# Side-chain replacements in a minibinder designed against RadC

The target is the DNA repair protein RadC from Aeromonas, possibly a single domain of it.

Target sequence: MSVFSQDELDVIREAHNIIALKFQRGESFNNSQLVSDYLITQLAFEEQEVFRVMLLDIQHRLICDVELARGTINTASVSPRDVAKAALAHNAAAVILAHNHPSGLPIPSATDKQFTAAVVSALQLFEVRTLDHLIVGGTVTYSFADCGDL

Starting binder sequence: GPSERLEELMREGIAAGTLAVLTGDEDADARARRLAREFRREFLAGGDRDEAVRNFLLNLDEPIAEAFEIVDDELRRLGLL

Predicted structure:
């Protein structure tokens, strides 16, 4: 069952559009709350796990935002290669990783931690920074960077 | 050969870096950063970056899979899996 009613989903989509306009005007992803709000509005209504990568330029402005997997997220459904391909294809200087837990509990699994570590290591080869990995659980987020997991 | 050296640097660098992130070990982190610098020197030595990137992406899966095996083996040895 969705955590949100249809009326709430409509408000969330409107909020997402407002936030997206700020990034289209070149706002930097240095503001962790703005990033969290953007990702909550993007992922909060997803009933499956969805894995996305935000590709950023050297000034941490959004180049593009890519869905890499949906459904059960594991090494079989998304790989560090997929993240590296996206980053290199768009000449990204940095990335932010994101996915949701439909349960509403944004606590990382051991698999989440291992995958994130592998992405960080693969991107380091090309001097692409992984700024954070955010897990969205409803309206709450877990930040790997804030919790020392990066 | 040079291709073999690049794959070795990628495998070892990803394995070391993954372990460094998971365990917080500063020595593993320093090793990972050194291997990454060596990888970049070798990767760019041939000149054409766009061609090097395309070839690298074609061959990325095997070194990554091997790095995961190294990480899993080490985590089991340490009692963390």

Nothing here has been measured, and all structures and effects on binding are computed predictions.

## Histidine in place of Arg40, isoleucine in place of Leu57

The first mutant carries His40 and Ile57, and its predicted binding is diminished. Arg40, on the binder's second helix, hydrogen-bonds to the backbone of target Gln124 and lies against Leu125 and Glu127, whereas the shorter histidine only grazes Glu127. On the third helix, Ile57 keeps leucine's contacts with target Arg81 and Lys85 and adds Leu88. The loss at position 40 therefore seems the likelier cause.

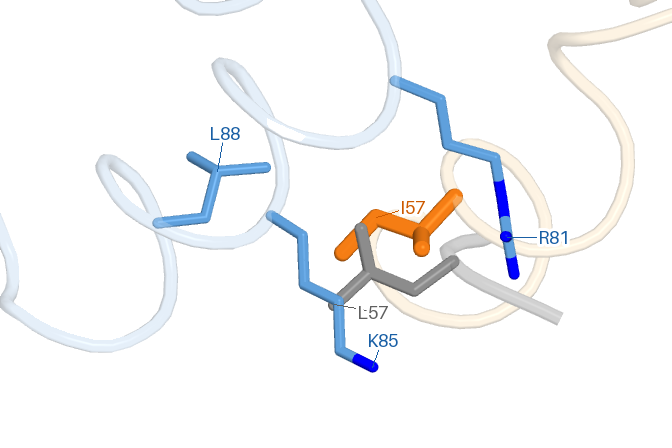
Isoleucine (orange) in place of binder Leu57 (gray), with target Arg81, Lys85 and Leu88 (blue). Here and below, any dashes link polar atoms that lie close in one sampled model; the discussion ignores those that don't recur across predictions.

## Glutamate in place of Thr18, leucine in place of Ala36

Introducing Glu18 and Leu36 sharply decreases the predicted affinity, and no reliable complex emerges. Thr18, on the binder's first helix, rests on target Ala117 and Ala118 and hydrogen-bonds to Ser121, while binder Ala36 meets target Leu125. A charge against the alanines or extra bulk against the leucine could each spoil the fit.

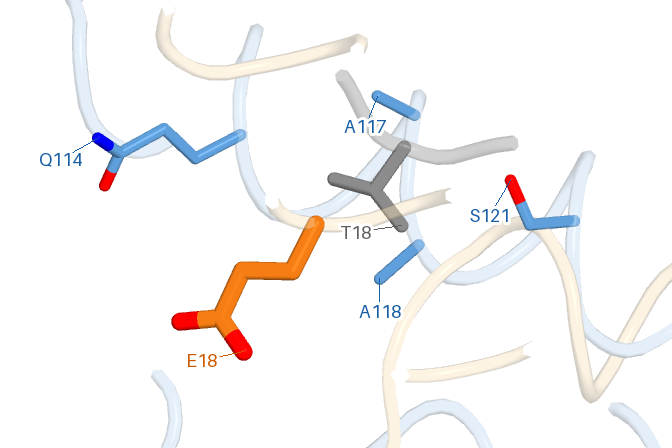
Glutamate in place of Thr18, overlaid on the earlier pose, with target Gln114, Ala117, Ala118 and Ser121.

## Aspartate in place of Ala65, alanine in place of Arg77

One would expect the mutant with Asp65 and Ala77 to bind more tightly than the starting design. Neither original residue, both on the binder's fourth helix, has a steady contact with the target. Ala77 has none either, but Asp65 forms a salt bridge with target Arg81, and binder Leu57 now reaches target Leu88. The new charge pair is a plausible source of the gain, although it is not tested alone. Both replacements are carried forward.

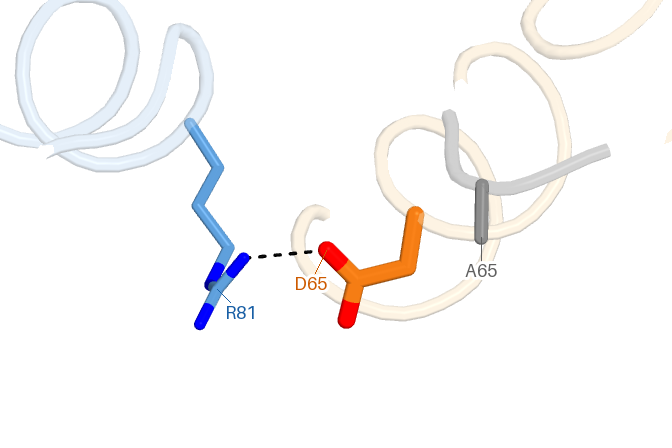
Aspartate in place of Ala65, with target Arg81.

## Tyrosine in place of Arg40, histidine in place of Asp72

Modelled in the complex, the mutant with Tyr40 and His72 appears a much weaker binder than the best design so far. In that design Arg40 forms a salt bridge with target Glu127 as well as its bond to the Gln124 backbone. Tyrosine lies against target Phe126 and Glu127 but makes neither polar interaction. On the binder's fourth helix, histidine gives up the hydrogen bond from Asp72 to target Gln114, so both replacements may contribute.

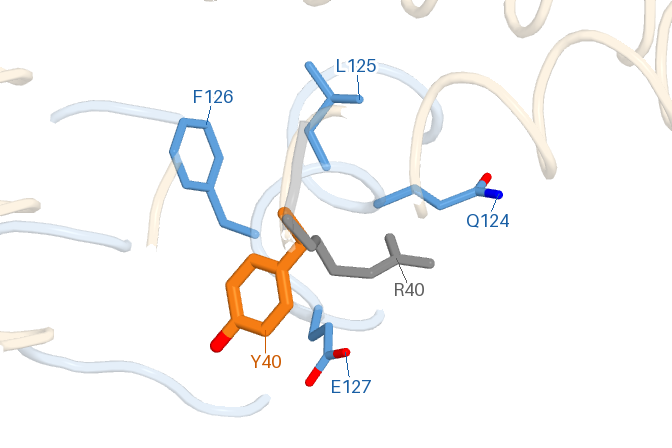
Tyrosine in place of Arg40, with target Gln124, Leu125, Phe126 and Glu127.

## Methionine in place of Arg40, phenylalanine in place of Leu75

For Met40 with Phe75, predicted binding is far lower. Methionine touches target Phe126 and Glu127, but lacks arginine's charge and hydrogen-bond donors. Phe75, on the binder's fourth helix, only brushes target Gln114, where leucine sits snugly. The backbone hydrogen bonds linking binder Gly17 and Thr18 to target Ser121 also give way to one from binder Ile14, suggesting a disturbance of the first helix.

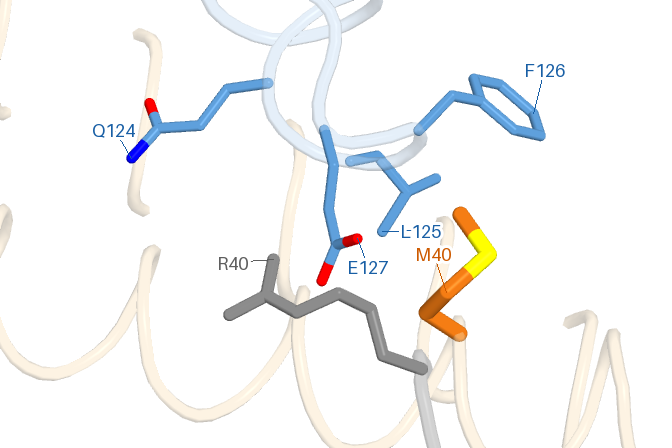
Methionine in place of Arg40, with target Gln124, Leu125, Phe126 and Glu127.

## Tryptophan in place of Leu57, glutamate in place of Asp72

Here Trp57 and Glu72 are examined, and they diminish computed binding. Tryptophan retains contact with target Lys85 and gains a backbone hydrogen bond with Arg81, but loses Leu88. Glutamate preserves the charge of binder Asp72 without its hydrogen bond to target Gln114, which suggests that length matters there. Bonding to target Ser121 again moves from binder Gly17 and Thr18 to Ile14.

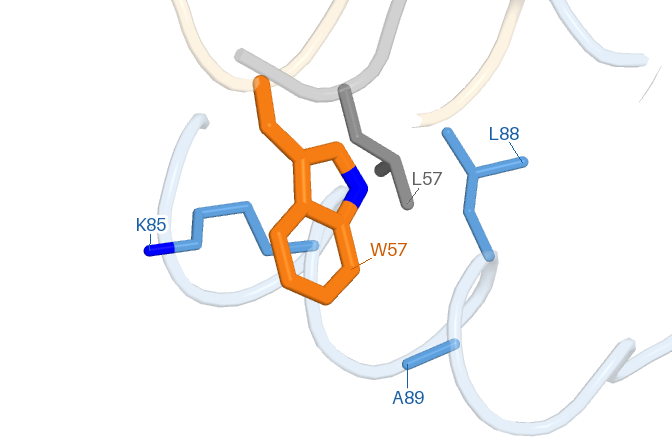
Tryptophan in place of Leu57, with target Lys85, Leu88 and Ala89.

## Glutamine in place of Gly17, tyrosine in place of Phe43

Introducing Gln17 and Tyr43 greatly decreases the predicted affinity and leaves the binder's placement uncertain. Binder Gly17 approaches closely enough for a backbone hydrogen bond with target Ser121, so a side chain may not fit. Tyrosine adds a hydroxyl where Phe43, on the binder's second helix, makes a nonpolar contact with target Phe126. Either could be responsible.

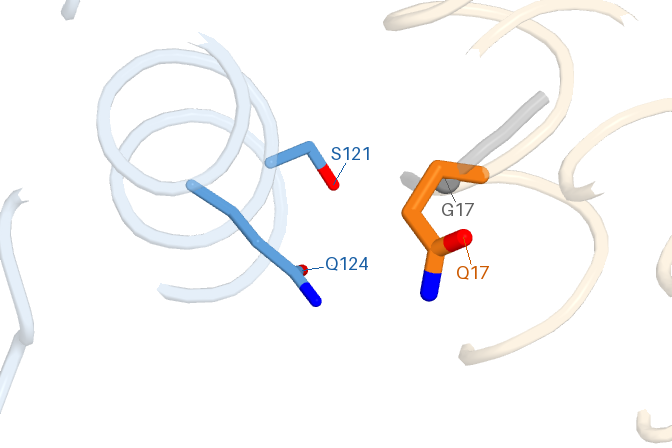
Glutamine in place of Gly17, with target Ser121 and Gln124.

## Alanine in place of Gly17, isoleucine in place of Leu75

The mutant with Ala17 and Ile75 would be expected to bind far more weakly, and it too lacks a trustworthy pose. Even a methyl group may crowd the approach to target Ser121. However, isoleucine also brings a branch close to the binder's backbone where Leu75 meets target Gln114, so the cause remains open.

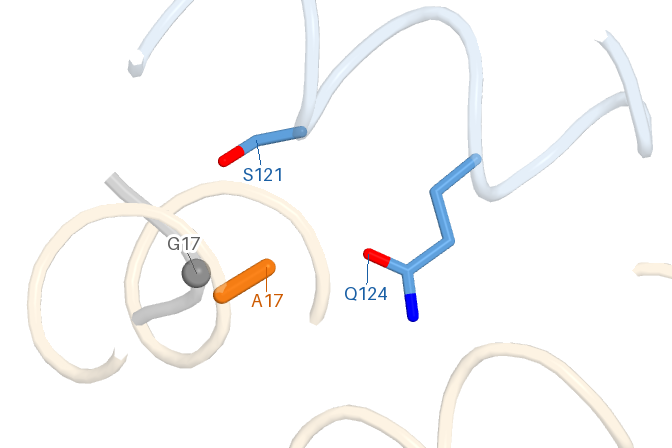
Alanine in place of Gly17, with target Ser121 and Gln124.

## Tyrosine in place of Val53, isoleucine in place of Leu75

In the model, the mutant with Tyr53 and Ile75 seems a much weaker binder. Val53, on the binder's third helix, sits against target Leu88, which the larger tyrosine scarcely reaches. Ile75 maintains the contact with target Gln114. Because a complex is still modelled with this isoleucine, the previous mutant's loss of pose more probably stems from Ala17.

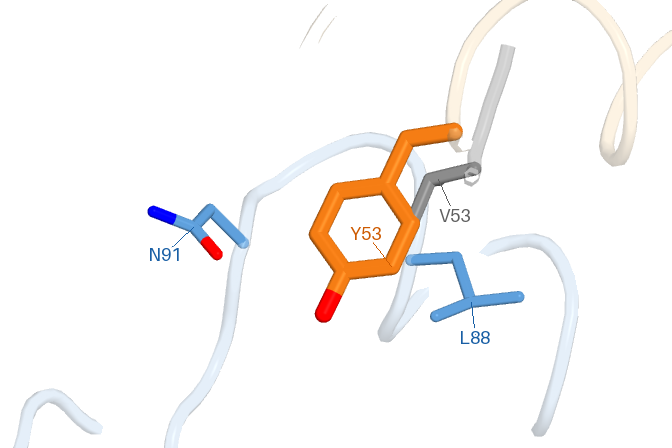
Tyrosine in place of Val53, with target Leu88 and Asn91.

## Lysine in place of Arg40, histidine in place of Leu81

For Lys40 with His81, predicted binding is lower. Lysine keeps the positive charge and lies against target Leu125 and Glu127, yet loses the salt bridge and the bond to the Gln124 backbone. This suggests that arginine's branched guanidinium group matters beyond its charge. At the binder's end, His81 exchanges a glancing contact with target Gln114 for one with Ala110. A new hydrogen bond from binder Arg49 to the target Phe126 backbone apparently cannot compensate.

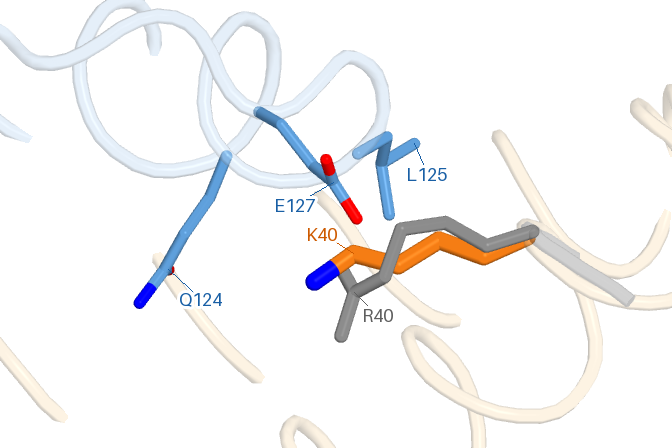
Lysine in place of Arg40, with target Gln124, Leu125 and Glu127.

## Glycine in place of Phe56, leucine in place of Val71

This mutant combines Gly56 and Leu71, and modelled binding is greatly diminished. Glycine removes the ring that the binder's third helix sets against target Phe126, and may also loosen that helix. Leu71, on the fourth helix, loses only valine's marginal contact with target Gln114. Hydrogen bonds rearrange elsewhere, but the missing ring is the more plausible cause.

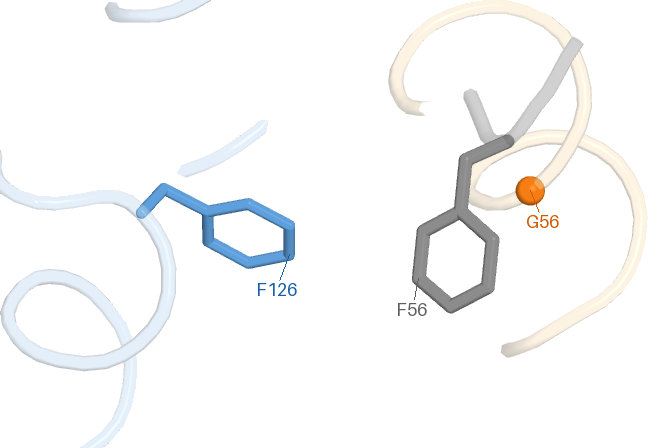
Glycine in place of Phe56, with target Phe126.

## Aspartate in place of Ile64, arginine in place of Leu78

Introducing Asp64 and Arg78 increases the predicted affinity. Binder Ile64, in a loop, lies against target Pro80 and Arg81, but aspartate makes no steady contact, and position 78 on the fourth helix makes none before or after. The replaced residues' contacts thus do not explain the gain.

The binder does shift, however. Its Met10 reaches target Arg81, its Phe56 reaches Lys85, and its Arg40 hydrogen-bonds to the Leu125 backbone. In exchange, binder Ile14 and Arg40 no longer nestle against target Leu125, and Ile14 leaves Ser121. This new seating may account for the improvement. Both replacements join Asp65 and Ala77 in the best design so far.

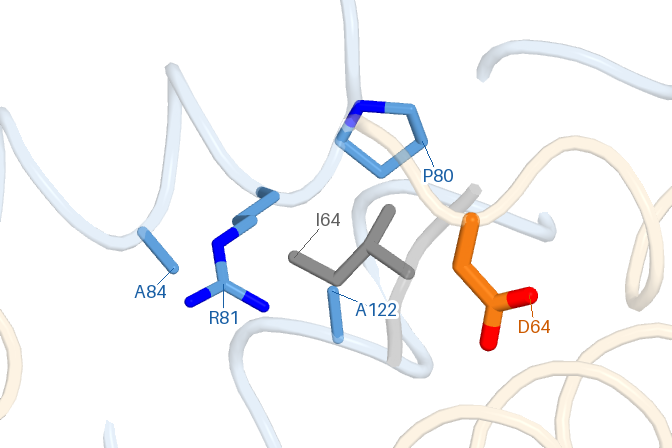
Aspartate in place of Ile64, with target Pro80, Arg81, Ala84 and Ala122.

## Methionine in place of Leu22, leucine in place of Phe56

One would expect the mutant with Met22 and Leu56 to bind more weakly than the best design so far. On the binder's first helix, methionine reproduces leucine's contacts with target Lys113, Gln114 and Ala117. Phe56 now spans target Arg81, Lys85, Leu88 and Phe126, of which the smaller leucine keeps only Phe126. That reduced coverage probably outweighs a regained hydrogen bond between binder Asp72 and target Gln114.

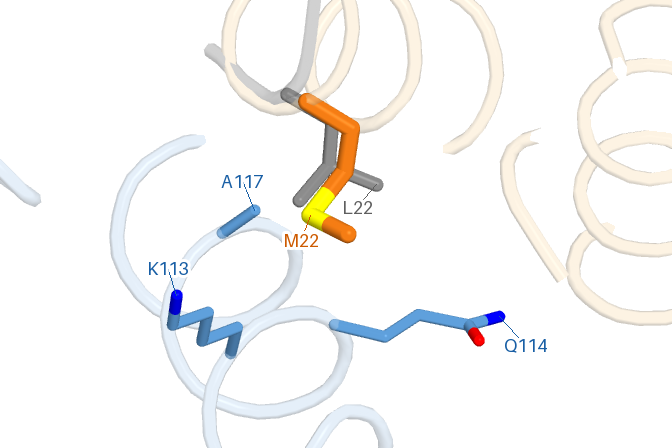
Methionine in place of Leu22, with target Lys113, Gln114 and Ala117.

## Alanine in place of Thr18, arginine in place of Leu81

As modelled, the mutant with Ala18 and Arg81 seems little different as a binder, and is not adopted. In the shifted pose, binder Thr18 rests on target Ala117 and Ala118 without bonding to Ser121, and alanine supplies the same contacts. Arginine at the binder's end forfeits only a faint contact with target Gln114.

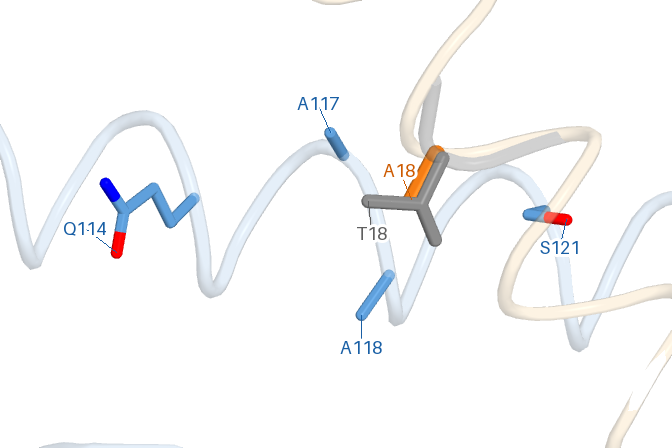
Alanine in place of Thr18, with target Gln114, Ala117, Ala118 and Ser121.

## Alanine in place of Thr18, aspartate in place of Asn55

For Ala18 with Asp55, predicted binding is about steady, and the best design so far stands. Alanine again covers target Ala117 and Ala118. Position 55, on the binder's third helix, has no lasting contact with the target as either residue, so the added charge presumably finds no partner.

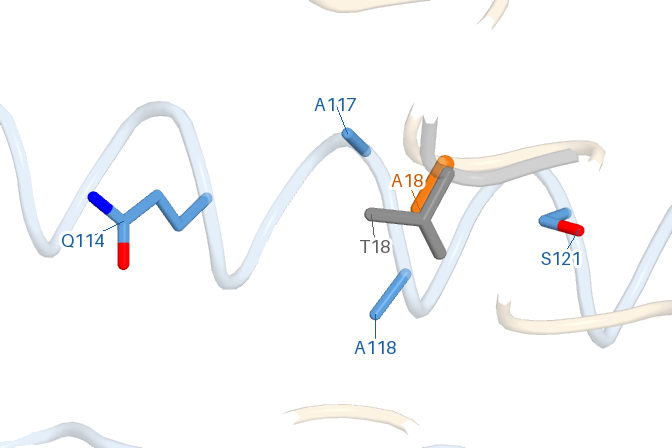
Alanine in place of Thr18, near target Gln114, Ala117, Ala118 and Ser121.

## Phenylalanine in place of Val53, isoleucine in place of Leu60

Here Phe53 is paired with Ile60, and predicted binding is diminished. Phenylalanine keeps target Leu88 and adds Phe126, while the binder's loop residue 60 trades a slight contact with target Lys85 for one with Arg81. The pose shifts, bringing binder Arg49 to target Glu127 and binder Arg54 to Leu88. However, binder Phe43 loses target Phe126, and binder Phe56 loses Lys85 and Leu88. The new ring may displace aromatic neighbours that are already well placed.

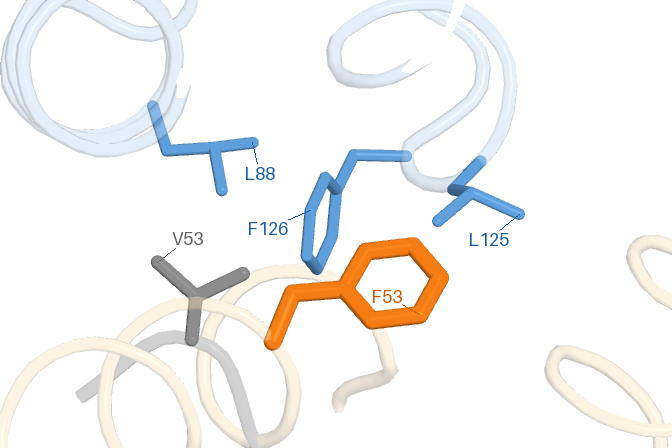
Phenylalanine in place of Val53, with target Leu88, Leu125 and Phe126.

## Alanine in place of Thr18, methionine in place of Leu75

Introducing Ala18 and Met75 leaves the predicted affinity essentially unchanged, and neither is kept. Binder position 75 has no steady target contact in this pose, before or after, and Ala18 still meets target Ala117 and Ala118. Similar results with different partners suggest that threonine's hydroxyl is dispensable here.

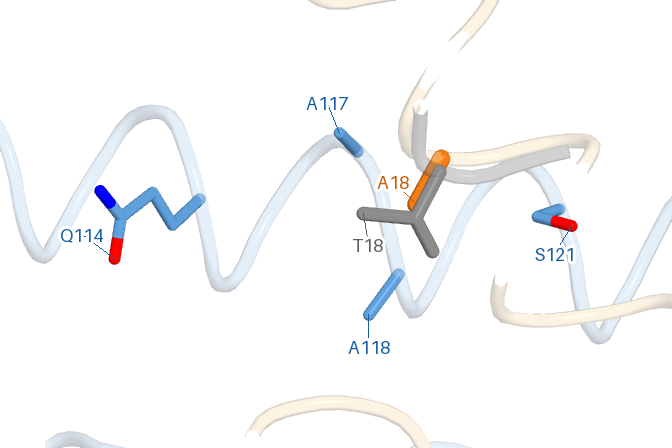
Alanine in place of Thr18, beside target Gln114, Ala117, Ala118 and Ser121.

## Arginine in place of Phe56, tryptophan in place of Phe68

The mutant with Arg56 and Trp68 would be expected to bind far more weakly, and no dependable complex is obtained. Arginine puts a positive charge where the binder's ring meets target Arg81, Lys85, Leu88 and Phe126, inviting repulsion and sacrificing nonpolar contact. Tryptophan may be too large where Phe68, on the binder's fourth helix, meets target Thr75 and Ala118. Their effects cannot be separated.

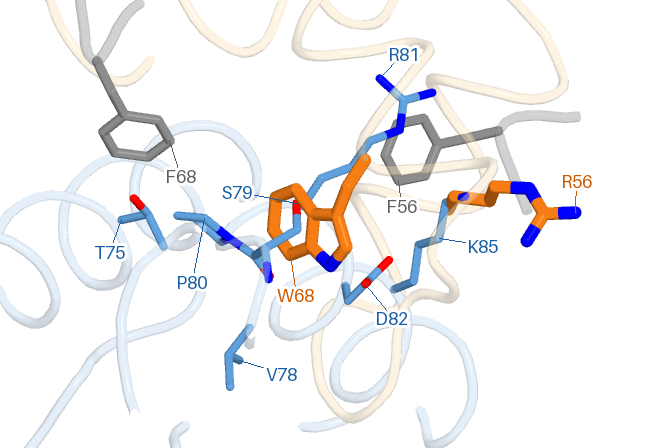
Arginine in place of Phe56 and tryptophan in place of Phe68, overlaid on the earlier pose, with target Thr75, Val78, Ser79, Pro80, Arg81, Asp82 and Lys85.

## The final design and the preferences of RadC

The best design overall carries aspartate in place of both Ile64 and Ala65, alanine in place of Arg77 and arginine in place of Leu78. It is predicted to bind far better than the starting design, with a confidently modelled interface.

Final binder sequence: GPSERLEELMREGIAAGTLAVLTGDEDADARARRLAREFRREFLAGGDRDEAVRNFLLNLDEPDDEAFEIVDDELRARGLL

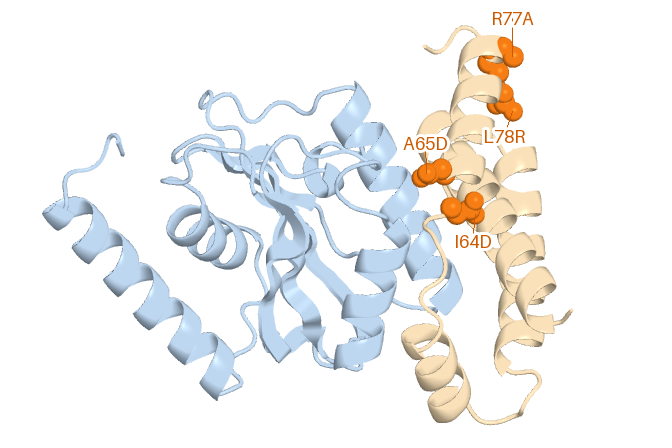
The final complex, with the target pale blue, the binder pale orange and the replaced side chains as orange spheres.

The predictions favor nonpolar cover for target Leu125 and Phe126, provided by binder Met10, Phe39, Phe43 and Phe56. Phenylalanine suits position 56, where it also spans target Arg81, Lys85 and Leu88, with the aliphatic binder residues Val53 and Leu57 alongside. Arginine is preferred at binder position 40, apparently for its hydrogen bonds to the target backbone around Gln124.

Acidic residues are favored near target Arg81, although its final salt bridge is with binder Asp61 rather than Asp65. Against target Ala117 and Ala118, binder position 18 accepts threonine or alanine, while Val21, Leu22 and Phe68 supply the surrounding nonpolar contact.

Because replacements come in pairs, the cautions are inferences. The predictions argue against adding a side chain at binder position 17, glutamate at 18, aromatic rings at 53, a smaller or charged residue at 56, and giving up Arg40.